Substitutions in an antibody Fv directed at a HicB-like antitoxin

Target, a bacterial HicB-like antitoxin domain-containing protein: MLKNLDRVKVVLKNGEDGYILAECPSIPGCRSQGKTRAEAITNIREAAELCLDVRRGEGWPLFEEPHTPIDPRADVIELEL

Starting Fv: VH: EVQLVQSGAEVKKPGESLKISCKGSGYDFITYNIGWVRQMPGKGLEWMGIILPFNDMSRYSPSFQGQVTISADKSITTAYLQWSSLKASDTAMYYCARPNGGGGLGYWGQGTLVTVSS VL: DIVMTQTPLSSPVTLGQPASISCRSSQSLLYGKDTNLLSWLQQRPGQPPRLLIYDASNRDSGVPDRFSGSGAGTDFTLKISRVEAEDVGVYYCMQHLRLPRTFGGGTKVEIK

Computed backbone of the complex, before any changes:
């Protein structure tokens, strides 16, 4: 039986004090950060796992349409969840 | 520089309420998960639950669902673990922990010993 | 829930000799192509747990290189190449792939 994974886009930005900010635009309230890009990616995965697990348990839509289109110049990756 | 400082030891009677705290400093508190871990006397580690302070979303291990409340106050960078009615079986050491950014629980509070006896 | 099984329960070792601790998970801890979401913690007597290894093989900051982690999928090993007196304590594996997070039962390392 194949594993069924959700994929989400993550936007990464340089933040204050040299931190890298991370956000999942399709998951309300899903933000994190890290001292490096790799740390920010790990941290946002953990935040997304929690947000989706809570949304699943509450019966809410897992994803919502972002209010603002993703900047085409932004640093964007996809995460498997 | 990252620190998790927990509230002090507690001695309580069955039926009493209790709220213990975990204050985070040296990082952006609201964007990292805080987990709570129980260790009963002489026993191993048990994961109780987790909270993301940014949006107050929390999740519990099935064994702890309905037994405790995990919360946070982002204005004072503090997470909480709370019982409405303690039992003797709640006697344990309680730790808060935060990820290191690479997938492990790299930062731990010093622990809060809770003793519940009649 | 993912069940984590550690062996042995107790590992008495002679100072300066190696120790090896096994952890087996009830399902694969592989995330993506090559990352296994498995950590090793050390708890010295009277102290909070301390992270040693994350992602199966990465030492956390400040952890001596005599500690090493290996394994993949469902089978993982923590090795201490030369046990020192300060290594006495209980060692736990923990998975970070799924909620709820789960720990192994622990392995006590002691000097004989």
């Amino acid at each position: 039986m194949l594993k069924n994974l959700d994929r989400v886009k993550v936007v990464l930005k340089n933040g204050e004090d040299g931190y890298i900010l991370a956000e999942c635009p399709s998951i309300p309230g899903c933000r994190s950060q890290g001292k490096t890009r790799a740390e920010a990616i790990t941290n946002i995965r953990e935040a997304a796992e929690l947000c989706l697990d809570v949304r699943r348990g509450e019966g809410w839509p897992l994803f919502e349409e972002p209010h603002t289109p993703i900047d085409p110049r932004a640093d964007v990756i996809e995460l498997e969840l | 520089e990252v620190q998790l400082v927990q509230s002090g030891a507690e001695v309580k009677k069955p039926g009493e309420s209790l709220k213990i705290s975990c204050k985070g400093s040296g990082y952006d508190f609201i964007t990292y998960n805080i987990g709570w871990v129980r260790q009963m006397p002489g026993k191993g580690l048990e994961w109780m639950g987790i909270i993301l302070p940014f949006n107050d979303m929390s999740r519990y291990s099935p064994s702890f669902q309905g037994q405790v409340t995990i919360s946070a106050d982002k204005s004072i960078t503090t997470a909480y673990l709370q019982w409405s009615s303690l039992k003797a079986s709640d006697t344990a050491m309680y730790y808060c922990a935060r990820p290191n950014g690479g997938g492990g629980l790299g930062y731990w509070g010093q622990g809060t010993l809770v003793t519940v006896s009649s | 829930d993912i069940v984590m099984t550690q062996t042995p329960l107790s590992s008495p070792v002679t100072l300066g000799q190696p120790a090896s601790i096994s952890c087996r998970s009830s399902q694969s801890l592989l995330y993506g192509k090559d990352t296994n979401l498995l950590s090793w913690l050390q708890q010295r007597p009277g102290q909070p747990p301390r992270l040693l290894i994350y992602d199966a093989s990465n030492r956390d900051s400040g952890v001596p290189d005599r500690f090493s982690g290996s394994g993949a999928g469902t089978d993982f090993t923590l090795k201490i190449s030369r046990v020192e007196a300060e290594d006495v304590g209980v060692y736990y594996c923990m998975q970070h792939l799924r909620l709820p997070r789960t720990f192994g039962g622990g392995t006590k390392v002691e000097i004989k």

The site centred on a helical stretch of the target from Thr42 to Val54, flanked by strands bearing Arg31, Ser32 and Glu80. The heavy chain covered target Arg31 and a nonpolar patch formed by Ala47, Leu50, Cys51 and Val54. The light chain faced the charged target residues Arg45, Glu49, Asp53 and Glu80. Numbering is sequential along each chain. All structures and effects on binding were computed predictions, and none was measured.

The first mutant, heavy-chain T31L/R59F/G101Y, was predicted to perform worse against the target than the starting Fv. It could not be placed reliably. Originally, heavy-chain Arg59 formed a salt bridge with target Asp53, while heavy-chain Thr31 and Gly101 made backbone hydrogen bonds to target Ser32 and Thr42. Phenylalanine cannot supply that salt bridge, but any of the three substitutions could have contributed.

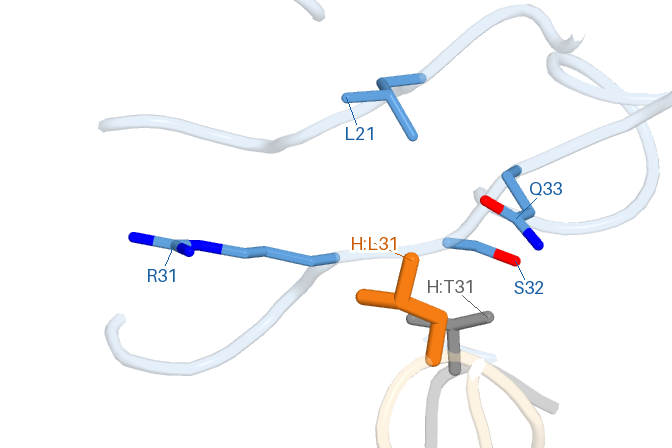
Heavy-chain T31L beside target Leu21, Arg31, Ser32 and Gln33, with the old side chain gray, the new one orange and target residues blue. Throughout, dashed lines are the polar contacts of just the one model drawn; the text follows the consensus of the predictions, so the two can differ.

Carrying heavy-chain G101L alone, the binder formed a weaker predicted interaction than the starting Fv, again with an uncertain pose. Glycine had brought the CDR-H3 backbone within hydrogen-bonding distance of target Thr42, an approach that may leave little room for a bulky side chain.

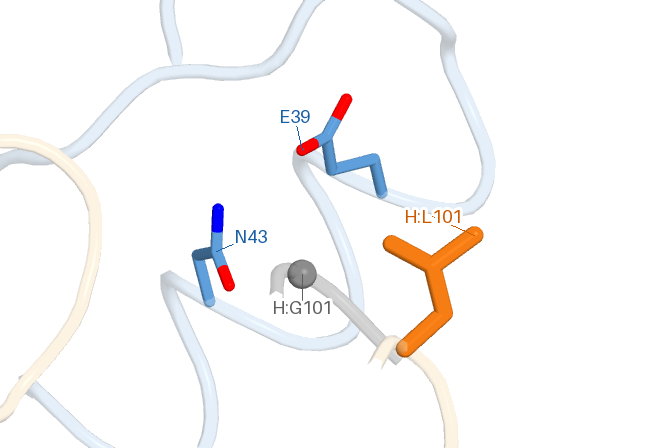
Heavy-chain G101L beside target Glu39 and Asn43.

The computed outcome of light-chain L97R was an improvement. This CDR-L3 position kept its backbone hydrogen bond to target Arg45 and added a hydrogen bond to the backbone of target Leu81. Arginine's long polar reach apparently outweighed the cost of a positive charge near Arg45. This mutant became the parent sequence.

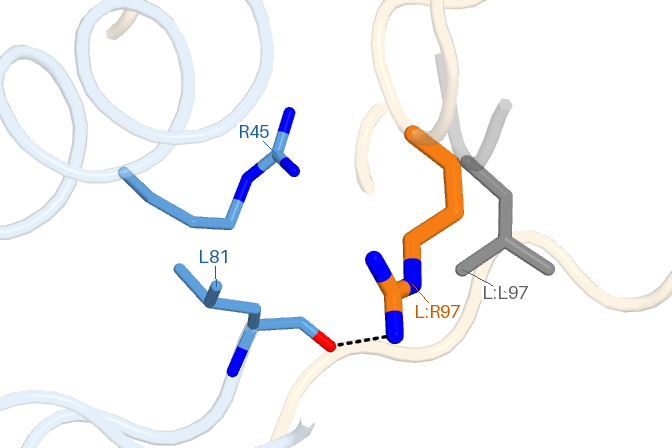
Light-chain L97R with target Arg45 and Leu81.

Once heavy-chain F54L/N55I was introduced, the Fv became a far tighter predicted binder. Both CDR-H2 residues had touched target Gly29, the asparagine through a hydrogen bond. Afterwards, heavy-chain Leu54 lay against target Arg31 and Ser32, and heavy-chain Ile55 against Arg31, whose aliphatic stem can suit a nonpolar partner. Heavy-chain Asp28 also gained contact with target Tyr19. Both substitutions were carried forward.

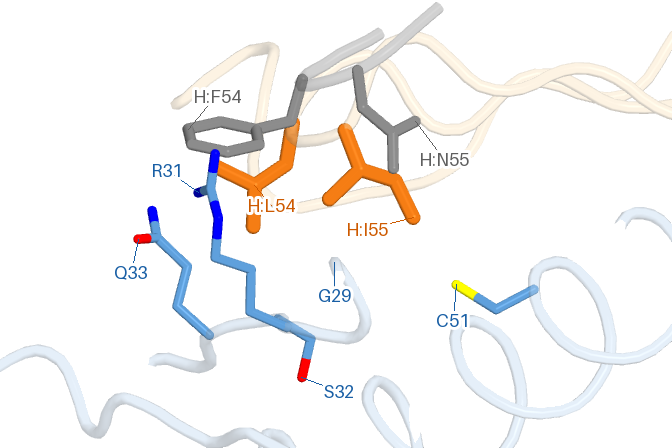
Heavy-chain F54L/N55I with target Gly29, Arg31, Ser32, Gln33 and Cys51, the old binder overlaid on the new pose.

When heavy-chain L54F was introduced into the parent sequence, predicted binding held roughly steady. The restored ring reached target Gln33 as well as Arg31 and Ser32, while light-chain Arg97 lost its backbone hydrogen bond to target Arg45. Since either residue served at position 54, N55I probably accounted for the preceding gain. The parent sequence kept leucine.

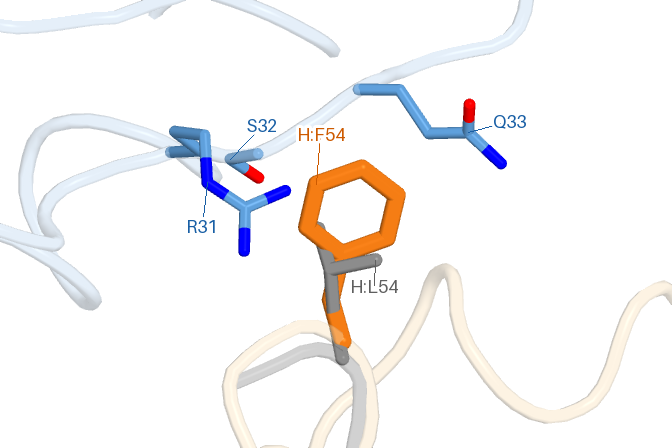
Heavy-chain L54F with target Arg31, Ser32 and Gln33.

The sequence containing heavy-chain I50R and light-chain G32K was predicted to bind far more loosely, and gave no dependable pose. Heavy-chain Ile50 had grazed target Glu46 and Leu50, and light-chain Gly32 had made a backbone hydrogen bond to target Glu80. Long cationic side chains may have fitted poorly despite the nearby acids, though their separate effects were unknown.

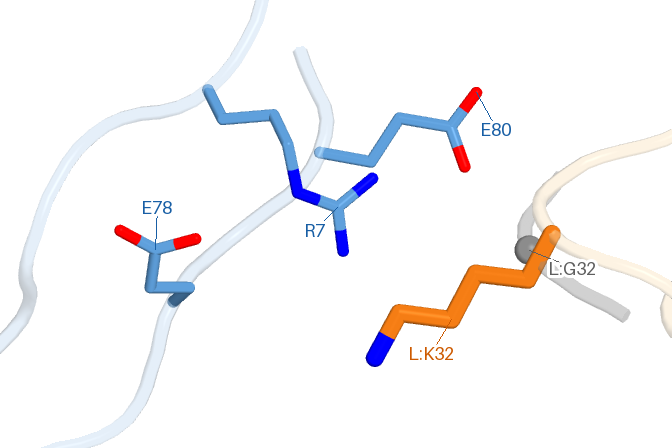
Light-chain G32K with target Arg7, Glu78 and Glu80, the mutant overlaid on the earlier design's pose.

Against the target, the heavy-chain L54F/G102A/G104A mutant was predicted to perform better than the parent sequence, and replaced it. Heavy-chain Phe54 again added target Gln33. In CDR-H3, position 102 still only brushed target Thr42 and position 104 still had no lasting contact, while light-chain His96 lost a backbone hydrogen bond to target Arg45. The contacts did not explain the gain. Because L54F alone had been neutral, the alanines may have helped by restricting a flexible, glycine-rich loop.

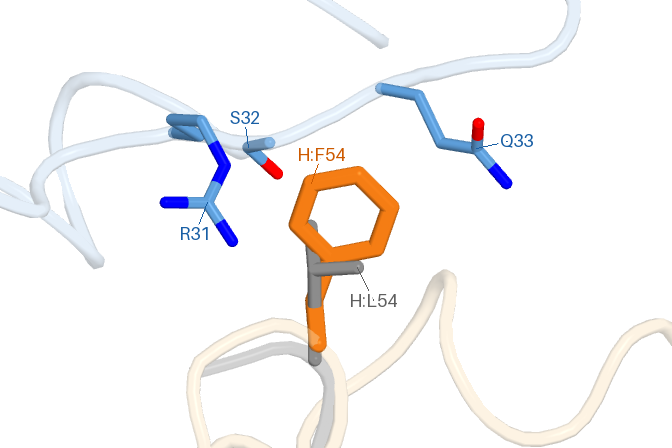
Heavy-chain L54F beside target Arg31, Ser32 and Gln33.

Carrying heavy-chain D28S/P99T, the binder formed a stronger modelled interaction than the parent sequence. Heavy-chain Ser28 stayed against target Tyr19 but lacked the aspartate's hydrogen bond to target Gln33. Heavy-chain Thr99 lightly touched target Glu46, where proline had made no steady contact, and heavy-chain Gly101 regained its backbone hydrogen bond to target Thr42. Removing proline may have let CDR-H3 settle differently, but neither substitution was isolated. Both were kept.

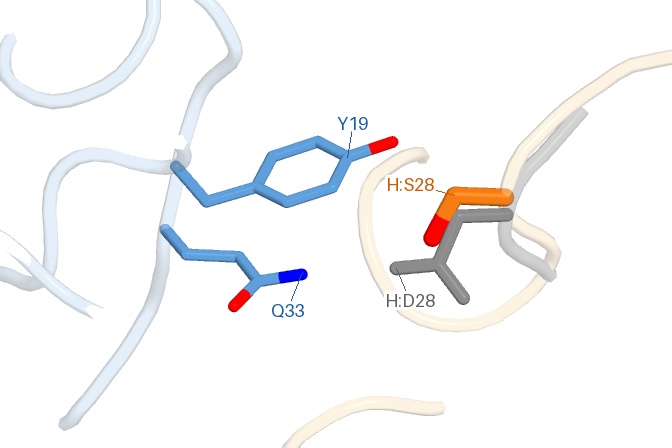
Heavy-chain D28S with target Tyr19 and Gln33.

The outcome of heavy-chain Y32H/M57F was a loss in predicted engagement. Heavy-chain His32 still touched target Glu39, but without the tyrosine's hydrogen bond. Heavy-chain Phe57 covered target Leu50, Cys51 and Val54, as methionine had. The missing bond, or a rigid ring fitting less well than a flexible chain, could explain the loss.

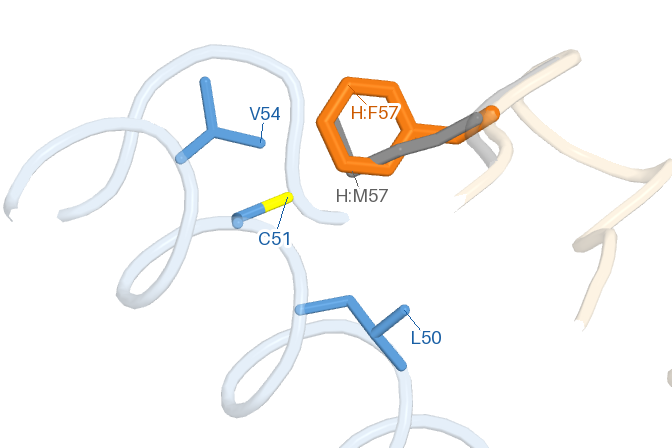
Heavy-chain M57F with target Leu50, Cys51 and Val54.

With light-chain G32Y introduced, the Fv was predicted to be neither a tighter nor a weaker binder. Tyrosine rested against target Glu80 in place of glycine's backbone hydrogen bond, and light-chain Arg97 lost a salt bridge it had been making to that glutamate. New packing seemed to offset the lost polar contacts, and glycine was retained.

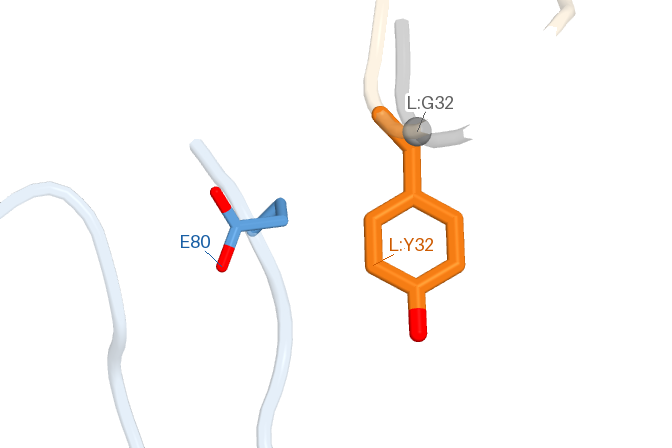
Light-chain G32Y with target Glu80.

When heavy-chain S28G and light-chain R101S were introduced, predicted binding declined. Light-chain Arg101 had formed salt bridges with target Glu46 and Glu49, despite lying near target Arg45, whereas serine made no stable contact. Heavy-chain Gly28 only skimmed target Tyr19. Heavy-chain Ile50 lost its packing against target Leu50, and heavy-chain Gly101 its bond to target Thr42. A new hydrogen bond from light-chain Arg98 to the target Leu81 backbone evidently did not compensate.

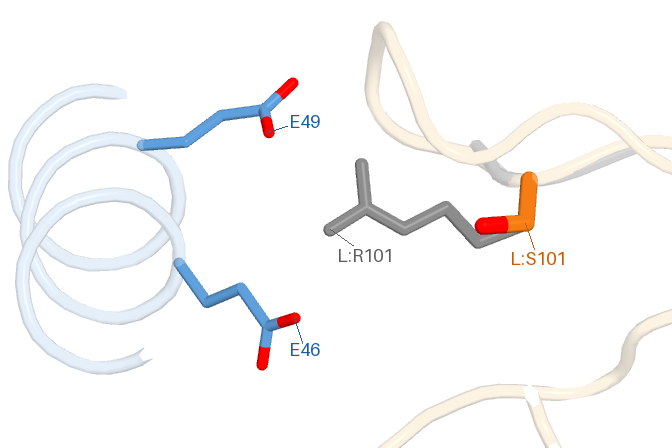
Light-chain R101S with target Glu46 and Glu49.

The sequence containing heavy-chain S28D/F54L/M57L bound with about the same predicted tightness and was not adopted. The aspartate recovered its hydrogen bond to target Gln33, while the leucines at 54 and 57 gave up contact with target Gln33 and Val54, respectively. Heavy-chain Arg59 and light-chain Arg98 gained hydrogen bonds to the target backbone at Asp53 and Leu81, perhaps balancing the reduced packing.

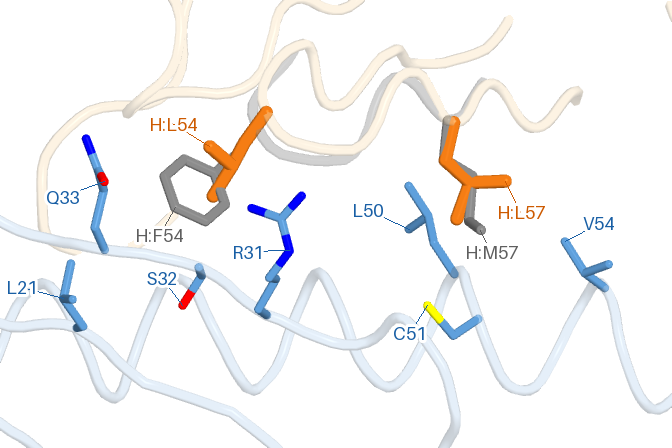
Heavy-chain F54L/M57L with target Leu21, Arg31, Ser32, Gln33, Leu50, Cys51 and Val54.

The mutant with heavy-chain L52N and light-chain H96Y was predicted to perform on par with the parent sequence, which was retained. Heavy-chain Asn52 kept target Leu50 but lost Ala47, which heavy-chain Ile55 took up, possibly in compensation. Either ring at light-chain 96 scarcely met target Arg45. Heavy-chain Ile50 packing, the heavy-chain Gly101 hydrogen bond and the light-chain Arg101 bridge to target Glu46 all lapsed without evident net cost.

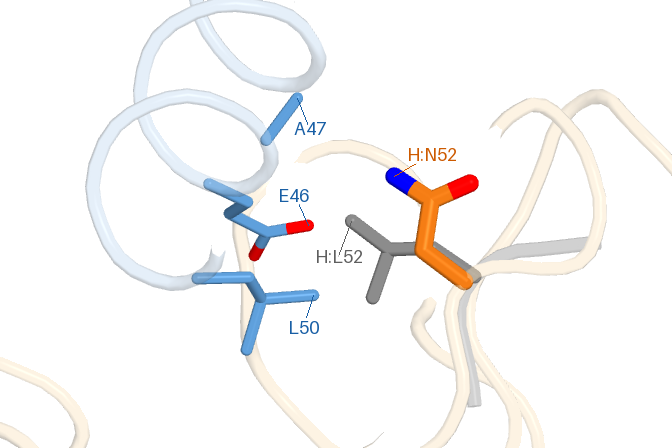
Heavy-chain L52N with target Glu46, Ala47 and Leu50.

Carrying heavy-chain N33T/L52V/F54Y, the binder formed a modelled interaction that roughly matched that of the parent sequence. Threonine preserved the asparagine's hydrogen bond to target Glu46, and tyrosine preserved the phenylalanine's contacts. The shorter valine kept target Leu50 and ceded Ala47 to heavy-chain Ile55. The heavy-chain Gly101 bond and the light-chain Arg101 bridge to target Glu46 again disappeared. These largely conservative substitutions were not carried forward.

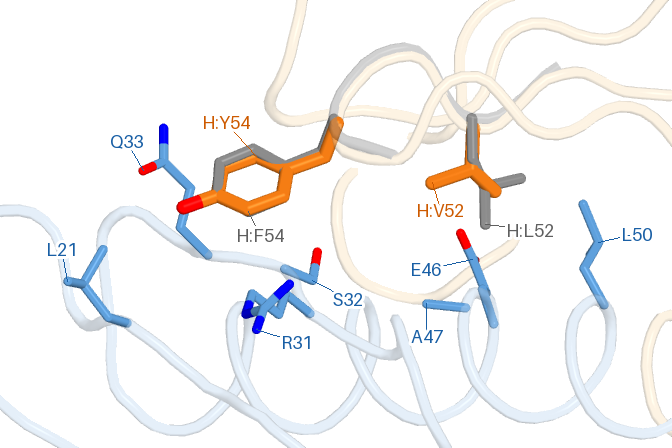
Heavy-chain L52V/F54Y with target Leu21, Arg31, Ser32, Gln33, Glu46, Ala47 and Leu50.

The computed outcome of heavy-chain S28G alone was essentially no change, and serine stayed. Contact with target Tyr19 became marginal, so that packing seemed dispensable. This pointed to light-chain R101S as the likely cause of the decline when the two were combined.

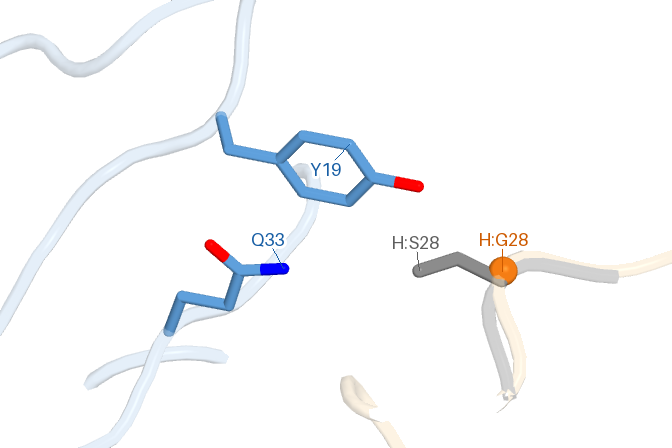
Heavy-chain S28G with target Tyr19 and Gln33.

Once heavy-chain S28D/F54L and light-chain H96G were introduced, the Fv became a weaker predicted binder. Aspartate added its hydrogen bond to target Gln33, leucine retained target Arg31, Ser32 and Gln33, and light-chain position 96 remained at the fringe of target Arg45. These contacts offered no explanation. The heavy-chain pair had been tolerated alongside M57L, so H96G was the likelier cause, perhaps by removing support for CDR-L3.

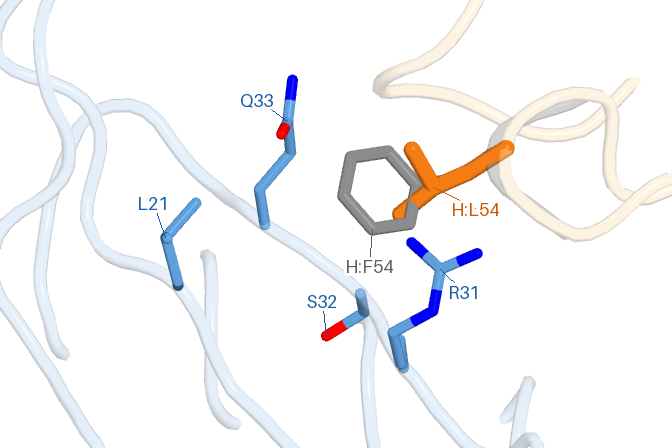
Heavy-chain F54L with target Leu21, Arg31, Ser32 and Gln33.

The best design overall carried heavy-chain D28S/N55I/P99T/G102A/G104A and light-chain L97R. Its predicted binding was far better than that of the starting Fv, and its interface was modelled with confidence.

Final Fv: VH: EVQLVQSGAEVKKPGESLKISCKGSGYSFITYNIGWVRQMPGKGLEWMGIILPFIDMSRYSPSFQGQVTISADKSITTAYLQWSSLKASDTAMYYCARTNGAGALGYWGQGTLVTVSS VL: DIVMTQTPLSSPVTLGQPASISCRSSQSLLYGKDTNLLSWLQQRPGQPPRLLIYDASNRDSGVPDRFSGSGAGTDFTLKISRVEAEDVGVYYCMQHRRLPRTFGGGTKVEIK

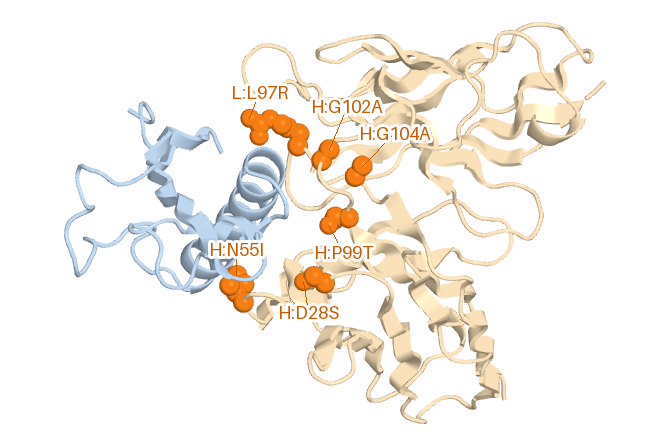
The whole final complex, with the target pale blue, the binder pale orange and side chains that differ from the start as orange spheres.

For this target, the predictions favored a largely nonpolar CDR-H2 over target Arg31 and the Leu50 patch: isoleucine at heavy-chain 55, an aromatic residue or leucine at 54, and methionine or leucine at 57, with some latitude at 52. Around it, the best design met target acids with arginines, pairing light-chain 101 with Glu46 and Glu49, light-chain 97 with Glu80, and heavy-chain 59 with Asp53. Heavy-chain Tyr32 and Asn33 supplied hydrogen bonds to target Glu39 and Glu46. In CDR-H3, the favored combination was Gly101 with Thr99, Ala102 and Ala104.

The predictions argued most directly against bulk at heavy-chain 101 and against losing light-chain Arg101. From combined substitutions only, they also cautioned against heavy-chain I50R with light-chain G32K, heavy-chain Y32H/M57F, and glycine at light-chain 96.